# Exploring mutations in a nanobody against a bacterial quinol monooxygenase

The target was a quinol monooxygenase from Bacillales, possibly a single domain of the full protein. The site combined helices, bearing both polar and hydrophobic side chains, with neighbouring β-strands.

Target sequence: MEKFGIYGKLIAKEGEREQLEAILLEAAESLQNHDDCELYLVSVAPEDSNAVYVYEVWSSENAHQASLSLKSTQTLIQRAKPILAGMERISTLVPRGGKGI

Starting nanobody: QLQLVETGGGLVKPGGSLRLSCVVSGFTVSESDMAWVRQAPGKELEWVSSIKPREGKTYYEDSVKGRFTISTDNAKNTLYLQMSSLKPEDTAVYYCARIFSFSVLMGYDHWGQGTQVTVSS

Computed backbone of the complex, before any changes:
């Protein structure tokens, strides 16, 4: 079964990046016991002041689709929506391996 | 106002077929990523199927693959789930939902009220 990688960024409204980052880190924490999520990495870039980047690795594309119905994410969605200006999927990837996964 | 209304549920014997419909208003189904999810009594929500119309892709949970077909009718702005070879374990309330984001954080932003499917001898 091919692994599924997805890399993108969520763009906060001006002044809201720290709050958005905190919400995404809560999402990462909620996934600690979800074995199909192999990596959920939250990052910022100093030169991209409103963006929070997420790289996700799932055991399959179907596992990623199934993750969208997780109960824990619905409350986080309600908190994130009012502070979002946009989002961009940068790439979908087929992870081939690496240290830490 | 965004609205999703599911119909087509009912009582059916094992091996039977049903077609669920989700009539959508307030947004265009052909330009939206959409899903069917279900919830059996006392169970958590379970993803069933998704369609990404602009990418031409459909996805199915393993236990329904080959038995269920997701589709759209763009003229009627309606999402369908054709179910065949139904089993008692398919018994659930079925919901249609709009997929909002690529990330688990932003799953579904709009839901219908659901339609009951009961598969029983």
């Amino acid at each position: 079964m091919e692994k599924f990688g997805i890399y993108g960024k969520l763009i906060a409204k001006e002044g809201e990046r720290e709050q958005l980052e905190a919400i995404l880190l809560e999402a990462a924490e909620s996934l600690q016991n979800h074995d199909d999520c192999e990596l959920y990495l939250v990052s910022v870039a100093p030169e991209d002041s409103n963006a929070v980047y997420v790289y996700e690795v799932w055991s399959s594309e179907n596992a990623h689709q199934a993750s969208l119905s997780l109960k824990s994410t619905q409350t986080l969605i309600q908190r994130a929506k009012p502070i979002l200006a946009g989002m961009e999927r940068i790439s979908t990837l087929v992870p081939r391996g690496g240290k830490g996964i | 106002q965004l609205q999703l209304v599911e119909t087509g549920g009912g009582l059916v014997k094992p091996g039977g077929s049903l077609r669920l419909s989700c009539v959508v208003s307030g947004f265009t189904v052909s330009e939206s990523d959409m899903a069917w999810v279900r919830q059996a009594p006392g169970k958590e929500l379970e993803w069933v199927s998704s369609i990404k119309p602009r990418e031409g892709k459909t996805y199915y949970e393993d236990s329904v693959k080959g038995r269920f077909t997701i589709s759209t009718d763009n003229a009627k702005n309606t999402l369908y789930l054709q179910m065949s070879s139904l089993k008692p374990e398919d018994t659930a309330v079925y919901y249609c939902a709009r997929i909002f984001s690529f990330s688990v954080l932003m799953g579904y932003d709009h839901w219908g009220q659901g339609t009951q499917v009961t598969v029983s001898s």

All structures and effects described here are a model's predictions, plausible but untested by experiment. Residues are numbered sequentially along each chain, without an antibody numbering scheme.

Initially, the nanobody's CDR2 loop and nearby framework met target Glu61, Asn62, Gln65 and Ala66. Its CDR3 loop covered a more hydrophobic region that included target Leu10, Leu68, Ile77 and Met87. Each mutant was made from, and compared with, the working design, meaning the best one up to that point.

## 1. Ser50Ala and Met106His

Ser50Ala with Met106His was predicted to be harmless but no help, so the starting nanobody remained the working design. Alanine gave up serine's hydrogen bond to target Gln65. The binding pose shifted, and His106 lay against target His64 and Leu68, whereas methionine had met Ile77 and Ala80.

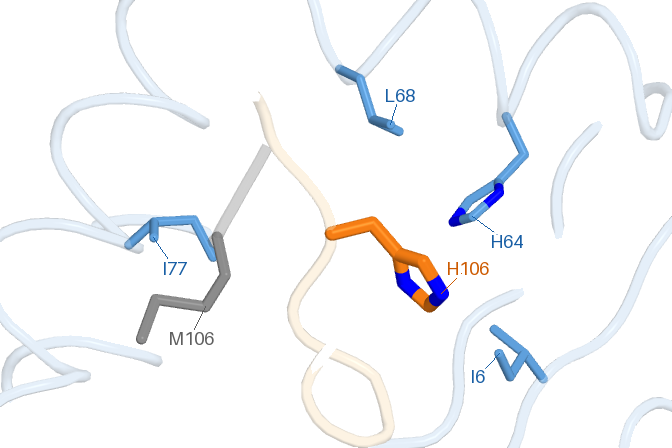
Met106His near target Ile6, His64, Leu68 and Ile77, with the old binder overlaid on the new pose (old side chain gray, new orange, target blue). In every panel, a dashed line is a polar contact in that particular model; a bond that most other predictions lack is treated as absent in the text.

## 2. Tyr59Leu and Phe100Met

Together, Tyr59Leu and Phe100Met were predicted to stabilize the complex, and this mutant became the working design. Leu59 lost tyrosine's hydrogen bond to target Glu61 but still rested against Glu61 and Gln65. Met100 only grazed target Met87, whereas phenylalanine had contacted both it and Lys81. Binder Lys52 and Lys57 gained salt bridges to target Glu61, perhaps because the smaller leucine left them room.

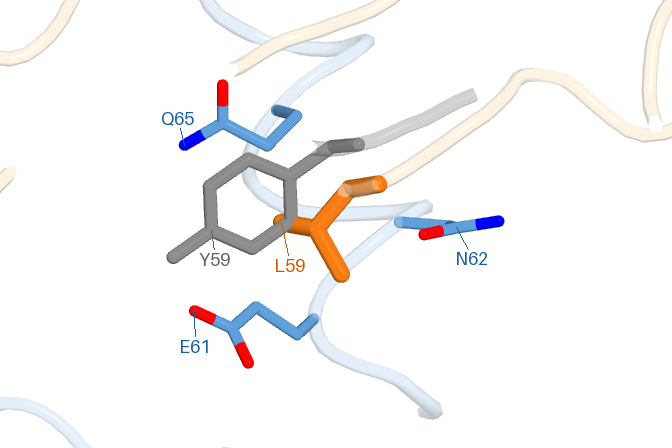
Tyr59Leu beside target Glu61, Asn62 and Gln65.

## 3. Leu59His and Ile99Thr

Leu59His and Ile99Thr were predicted to destabilize the complex greatly and were dropped. Histidine kept contact with target Glu61 but traded packing against Gln65 for a hydrogen bond to Asn62. Thr99 settled against target Leu68, which isoleucine had only brushed. The polar histidine may have suited this spot less well, though neither mutation was tested alone.

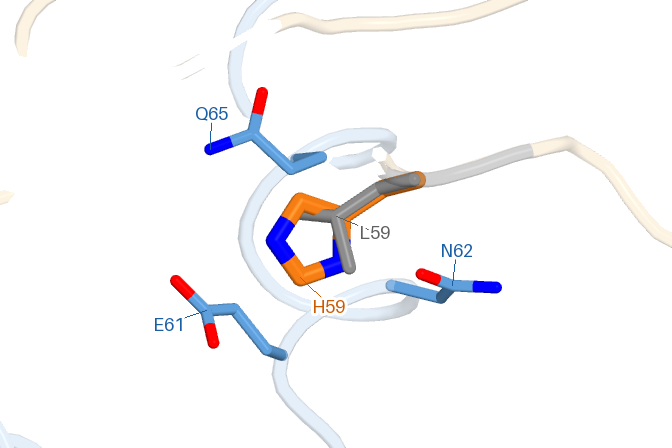
Leu59His with target Glu61, Asn62 and Gln65.

## 4. Ser50Tyr and Phe102Asp

Combining Ser50Tyr with Phe102Asp was predicted to be very harmful. Tyr50 hydrogen-bonded to target Glu61 instead of Gln65, while binder Lys52 lost its salt bridge and approached the like-charged target Arg89. Asp102 kept little of phenylalanine's packing against target Met87, Glu88 and Arg89. Both poorer charge pairing and lost hydrophobic contact may have contributed.

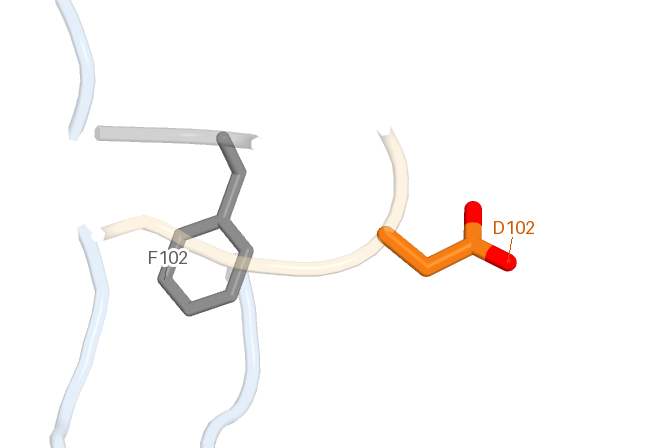
Phe102Asp, with the old binder overlaid on the new pose and no target residue near enough to draw.

## 5. Glu55Asp and Tyr108Val

Glu55Asp plus Tyr108Val was predicted to destabilize the complex. The shorter Asp55 lost a salt bridge to target Arg89, though it also escaped the like charge of Glu61. Val108 made a backbone hydrogen bond with target Leu68, replacing tyrosine's packing on Leu68 and Ser69 and its hydrogen bond to Ser69. Binder Lys52 also lost its salt bridge, and new contacts elsewhere apparently did not compensate.

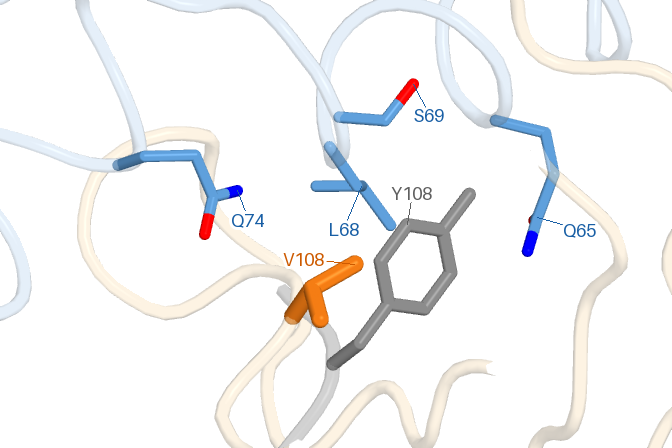
Tyr108Val near target Gln65, Leu68, Ser69 and Gln74.

## 6. Ser50Lys and Ser103Asp

Severe destabilization was predicted for Ser50Lys with Ser103Asp. Ser50 had hydrogen-bonded to target Gln65, and Ser103 had sat loosely among target Ile6, Leu10, Glu56 and His64. The mutant could not be placed reliably, so its contacts were unknown. An aspartate beside hydrophobic residues and a glutamate was one plausible liability.

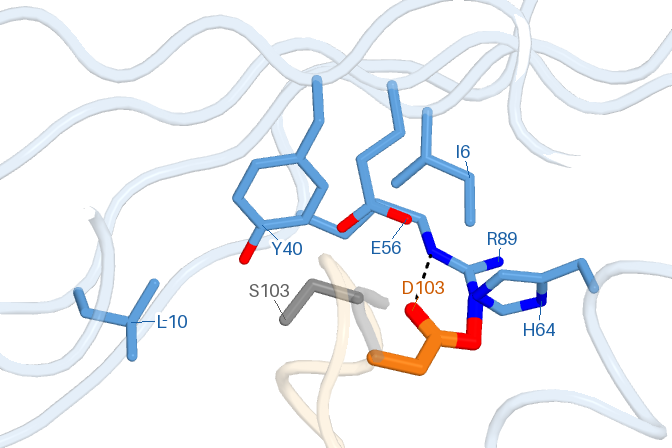
Ser103Asp with target Ile6, Leu10, Tyr40, Glu56, His64 and Arg89.

## 7. Leu59Thr and Ser103Lys

The pair Leu59Thr and Ser103Lys was predicted to be strongly harmful. In a shifted pose, Thr59 merely skimmed target Asn62 and Gln65, losing leucine's packing. Lys103 left serine's surroundings and scarcely reached target Met87. Along with the aspartate mutant, this suggested that binder position 103 accommodated charge poorly.

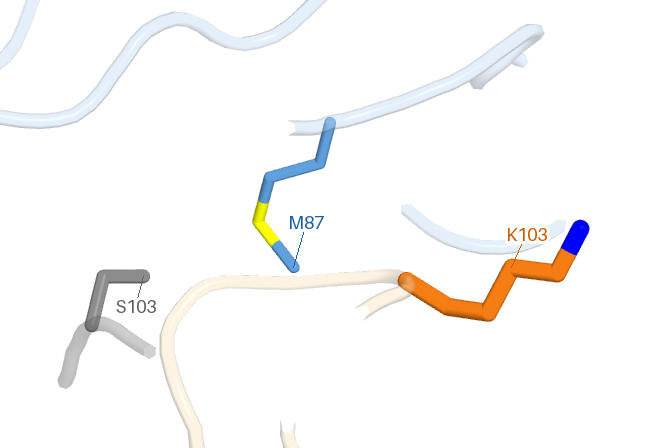
Ser103Lys near target Met87, with the old binder superimposed on the new pose.

## 8. Leu105Pro and Met106Leu

Leu105Pro and Met106Leu were predicted to leave stability about the same and were not kept. Leu105 had contacted target Leu10, Leu24 and Ile77. Proline met Leu24, Ala27 and Leu76 and formed a backbone hydrogen bond with Ile77. Leu106, replacing a loosely engaged methionine, took over the packing against target Leu10 and Ile77, which probably preserved the hydrophobic coverage.

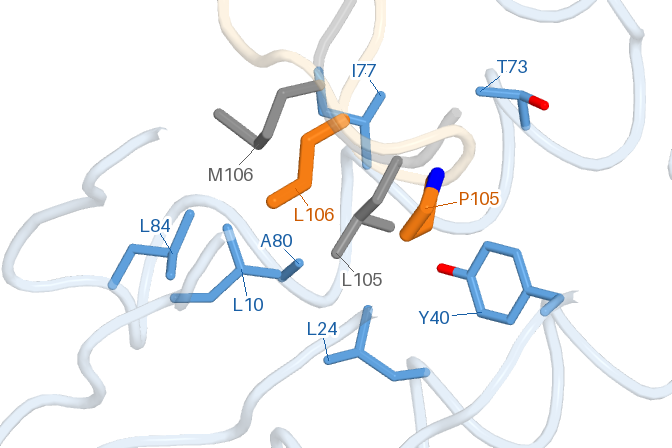
Leu105Pro and Met106Leu among target residues including Leu10, Leu24 and Ile77.

## 9. Leu59Val and Tyr108Ile

A harmful effect was predicted for Leu59Val with Tyr108Ile. Val59 held on to target Gln65 but lost Glu61, while Ile108 retained target Leu68 but lost Ser69. These smaller, β-branched side chains seemed to cover too little of the helical surface, despite added contacts elsewhere.

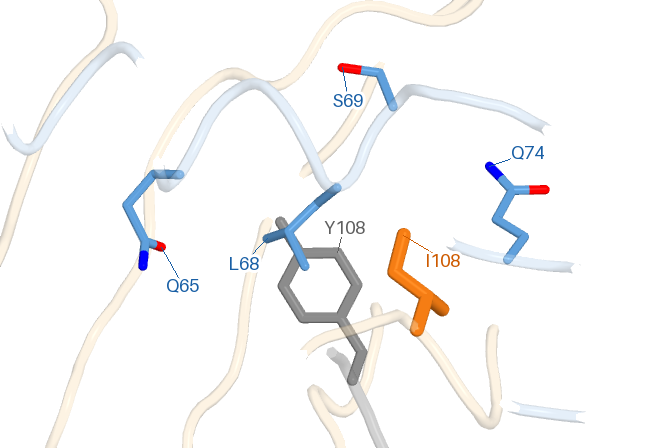
Tyr108Ile beside target Gln65, Leu68, Ser69 and Gln74.

## 10. Ile99Gln and Phe102Tyr

Ile99Gln with Phe102Tyr was predicted to be neutral, leaving the working design unchanged. Gln99 engaged target Leu68 more closely than isoleucine had, while Tyr102 kept only faint contact with target Met87 and Arg89, so gain and loss may have cancelled. Binder Tyr108 lost its hydrogen bond to target Ser69, suggesting that this bond was dispensable.

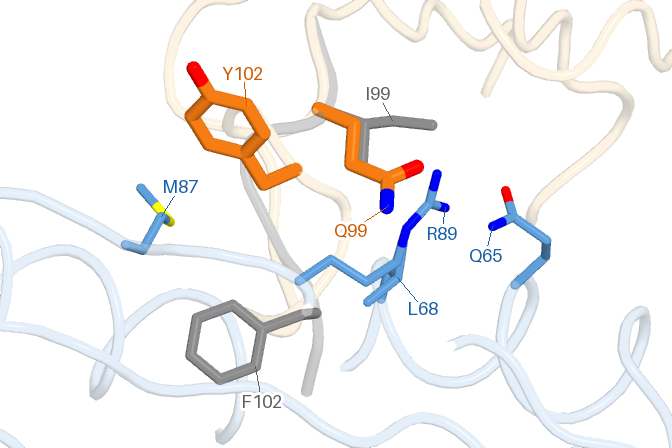
Phe102Tyr and Ile99Gln near target Gln65, Leu68, Met87 and Arg89, with the old binder overlaid on the new pose.

## 11. Ser50Thr and Val104Tyr

Ser50Thr and Val104Tyr were predicted to be harmless, with no gain to carry forward. Threonine's hydroxyl preserved the hydrogen bond to target Gln65. Val104 had touched target Tyr40 and made a backbone hydrogen bond to Glu56, whereas tyrosine spread across Ala27, Leu31, Tyr40, Trp58 and Ser67. Binder Leu105 lost target Ile77, possibly offsetting that broader contact.

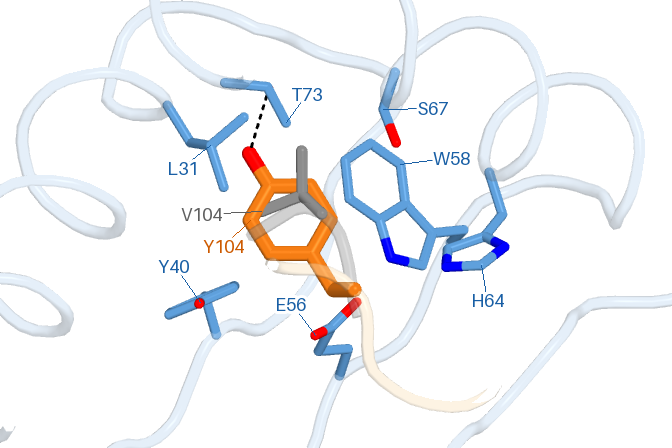
Val104Tyr among target residues including Leu31, Tyr40, Trp58 and Ser67.

## 12. Lys57Ser and Leu105Trp

Introducing Lys57Ser and Leu105Trp was predicted to destabilize the complex. Short, uncharged Ser57 lost lysine's salt bridge to target Glu61. Trp105 kept target Leu10 but exchanged Leu24 and Ile77 for Tyr40. Either the missing charge or the bulky ring could have been responsible.

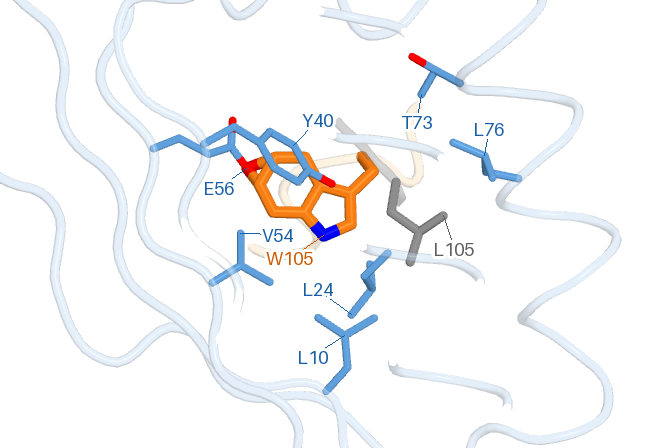
Leu105Trp with target residues including Leu10, Leu24, Tyr40 and Leu76.

## 13. Glu55Tyr and Tyr108Phe

Glu55Tyr paired with Tyr108Phe was predicted to be harmful. Tyr55 only brushed target Arg89, glutamate's former salt-bridge partner. Phe108 still covered target Leu68 and Ser69, but without the hydrogen bond. Since other mutants had lost that bond harmlessly, the contacts offered no clear explanation.

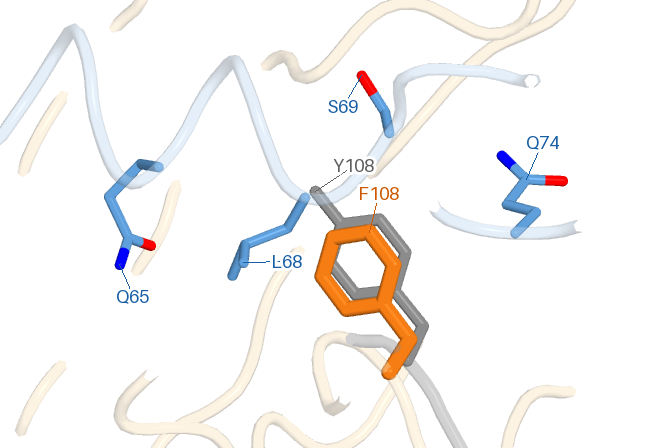
Tyr108Phe near target Gln65, Leu68, Ser69 and Gln74.

## 14. Ser101Gln and Ser103Asn

Little change was predicted for Ser101Gln with Ser103Asn, and neither was kept. Gln101 grazed target Met87 and Ile90, where serine had lacked a steady partner. Unlike the loosely held Ser103, Asn103 fitted against target Lys9, Leu10, Met87 and Glu88 and hydrogen-bonded to the backbone of Gly86 and Glu88. Binder Glu55 and Phe102 both lost target Arg89, perhaps balancing these gains.

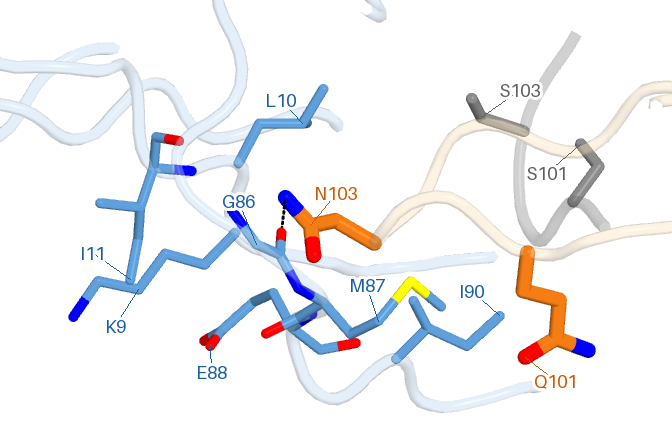
Ser103Asn and Ser101Gln near target Lys9, Leu10, Gly86, Met87, Glu88 and Ile90, with the old binder overlaid on the new pose.

## 15. Lys57Asn and Leu105Tyr

Lys57Asn and Leu105Tyr were predicted to destabilize the complex. Asn57 hardly reached target Glu61 and could form no salt bridge. Tyr105 met target Ala27, Tyr40, Thr73 and Leu76 in place of Leu10, Leu24 and Ile77. As in mutant 12, losing the lysine coincided with gaining an aromatic ring, so their effects could not be separated.

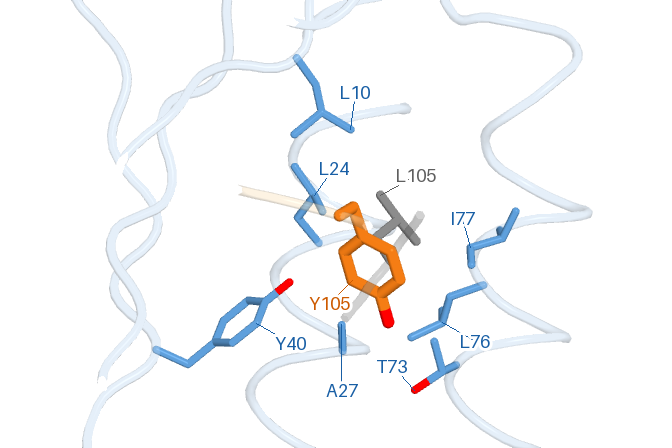
Leu105Tyr among target residues including Ala27, Tyr40, Thr73 and Leu76.

## 16. Ser101Glu and Phe102Leu

Ser101Glu with Phe102Leu was predicted to be helpful, and both entered the working design. Glu101 lightly touched target Ile90, where serine had made no steady contact. Leu102 kept target Met87 and exchanged Glu88 and Arg89 for Lys81. Binder Met100 gained packing against target Ile77 and Lys81, and binder Ser103 hydrogen-bonded to the backbone of target Lys9. A better-seated CDR3 may explain the benefit, which came despite binder Glu55 losing its salt bridge.

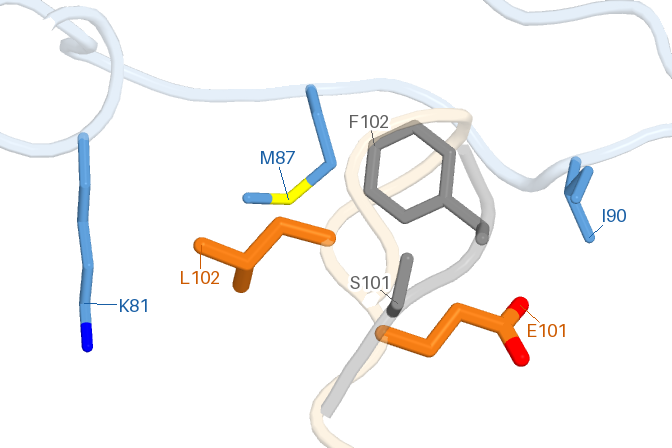
Phe102Leu and Ser101Glu beside target Lys81, Met87 and Ile90, with the old binder superimposed on the new pose.

## The resulting design and what the target favored

Mutant 16 was the best design overall. It carried Tyr59Leu, Phe100Met, Ser101Glu and Phe102Leu, and was predicted to form a far more stable complex than the starting nanobody, with a confidently modelled interface.

Final sequence: QLQLVETGGGLVKPGGSLRLSCVVSGFTVSESDMAWVRQAPGKELEWVSSIKPREGKTLYEDSVKGRFTISTDNAKNTLYLQMSSLKPEDTAVYYCARIMELSVLMGYDHWGQGTQVTVSS

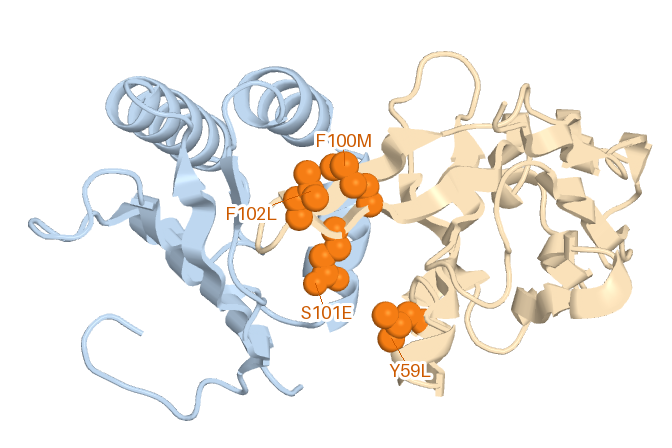
The whole final complex, with the target pale blue, the binder pale orange and side chains that differ from the start as orange spheres.

On the polar helical patch, the predictions favored binder lysines at 52 and 57 to pair with target Glu61, and leucine at 59 across target Glu61 and Gln65. A small residue suited binder position 50, while framework Trp47 and Tyr60 provided further contact around target Asn62.

In CDR3, they favored non-aromatic hydrophobic side chains at 100, 102, 105 and 106, covering target Leu10, Leu68, Leu76, Ile77, Lys81 and Met87. Binder position 103 suited a small, neutral polar residue able to bond to the target backbone, and position 108 suited tyrosine over target Leu68 and Ser69. Binder positions 99, 104 and 106 tolerated quite different side chains.

The predictions disfavored mutants with large residues at 50, aspartate at 102, charge at 103 or aromatic rings at 105, as well as those replacing binder Glu55, Lys57, Leu59 or Tyr108. Because the mutations came in pairs, each of these single-position preferences remains an inference.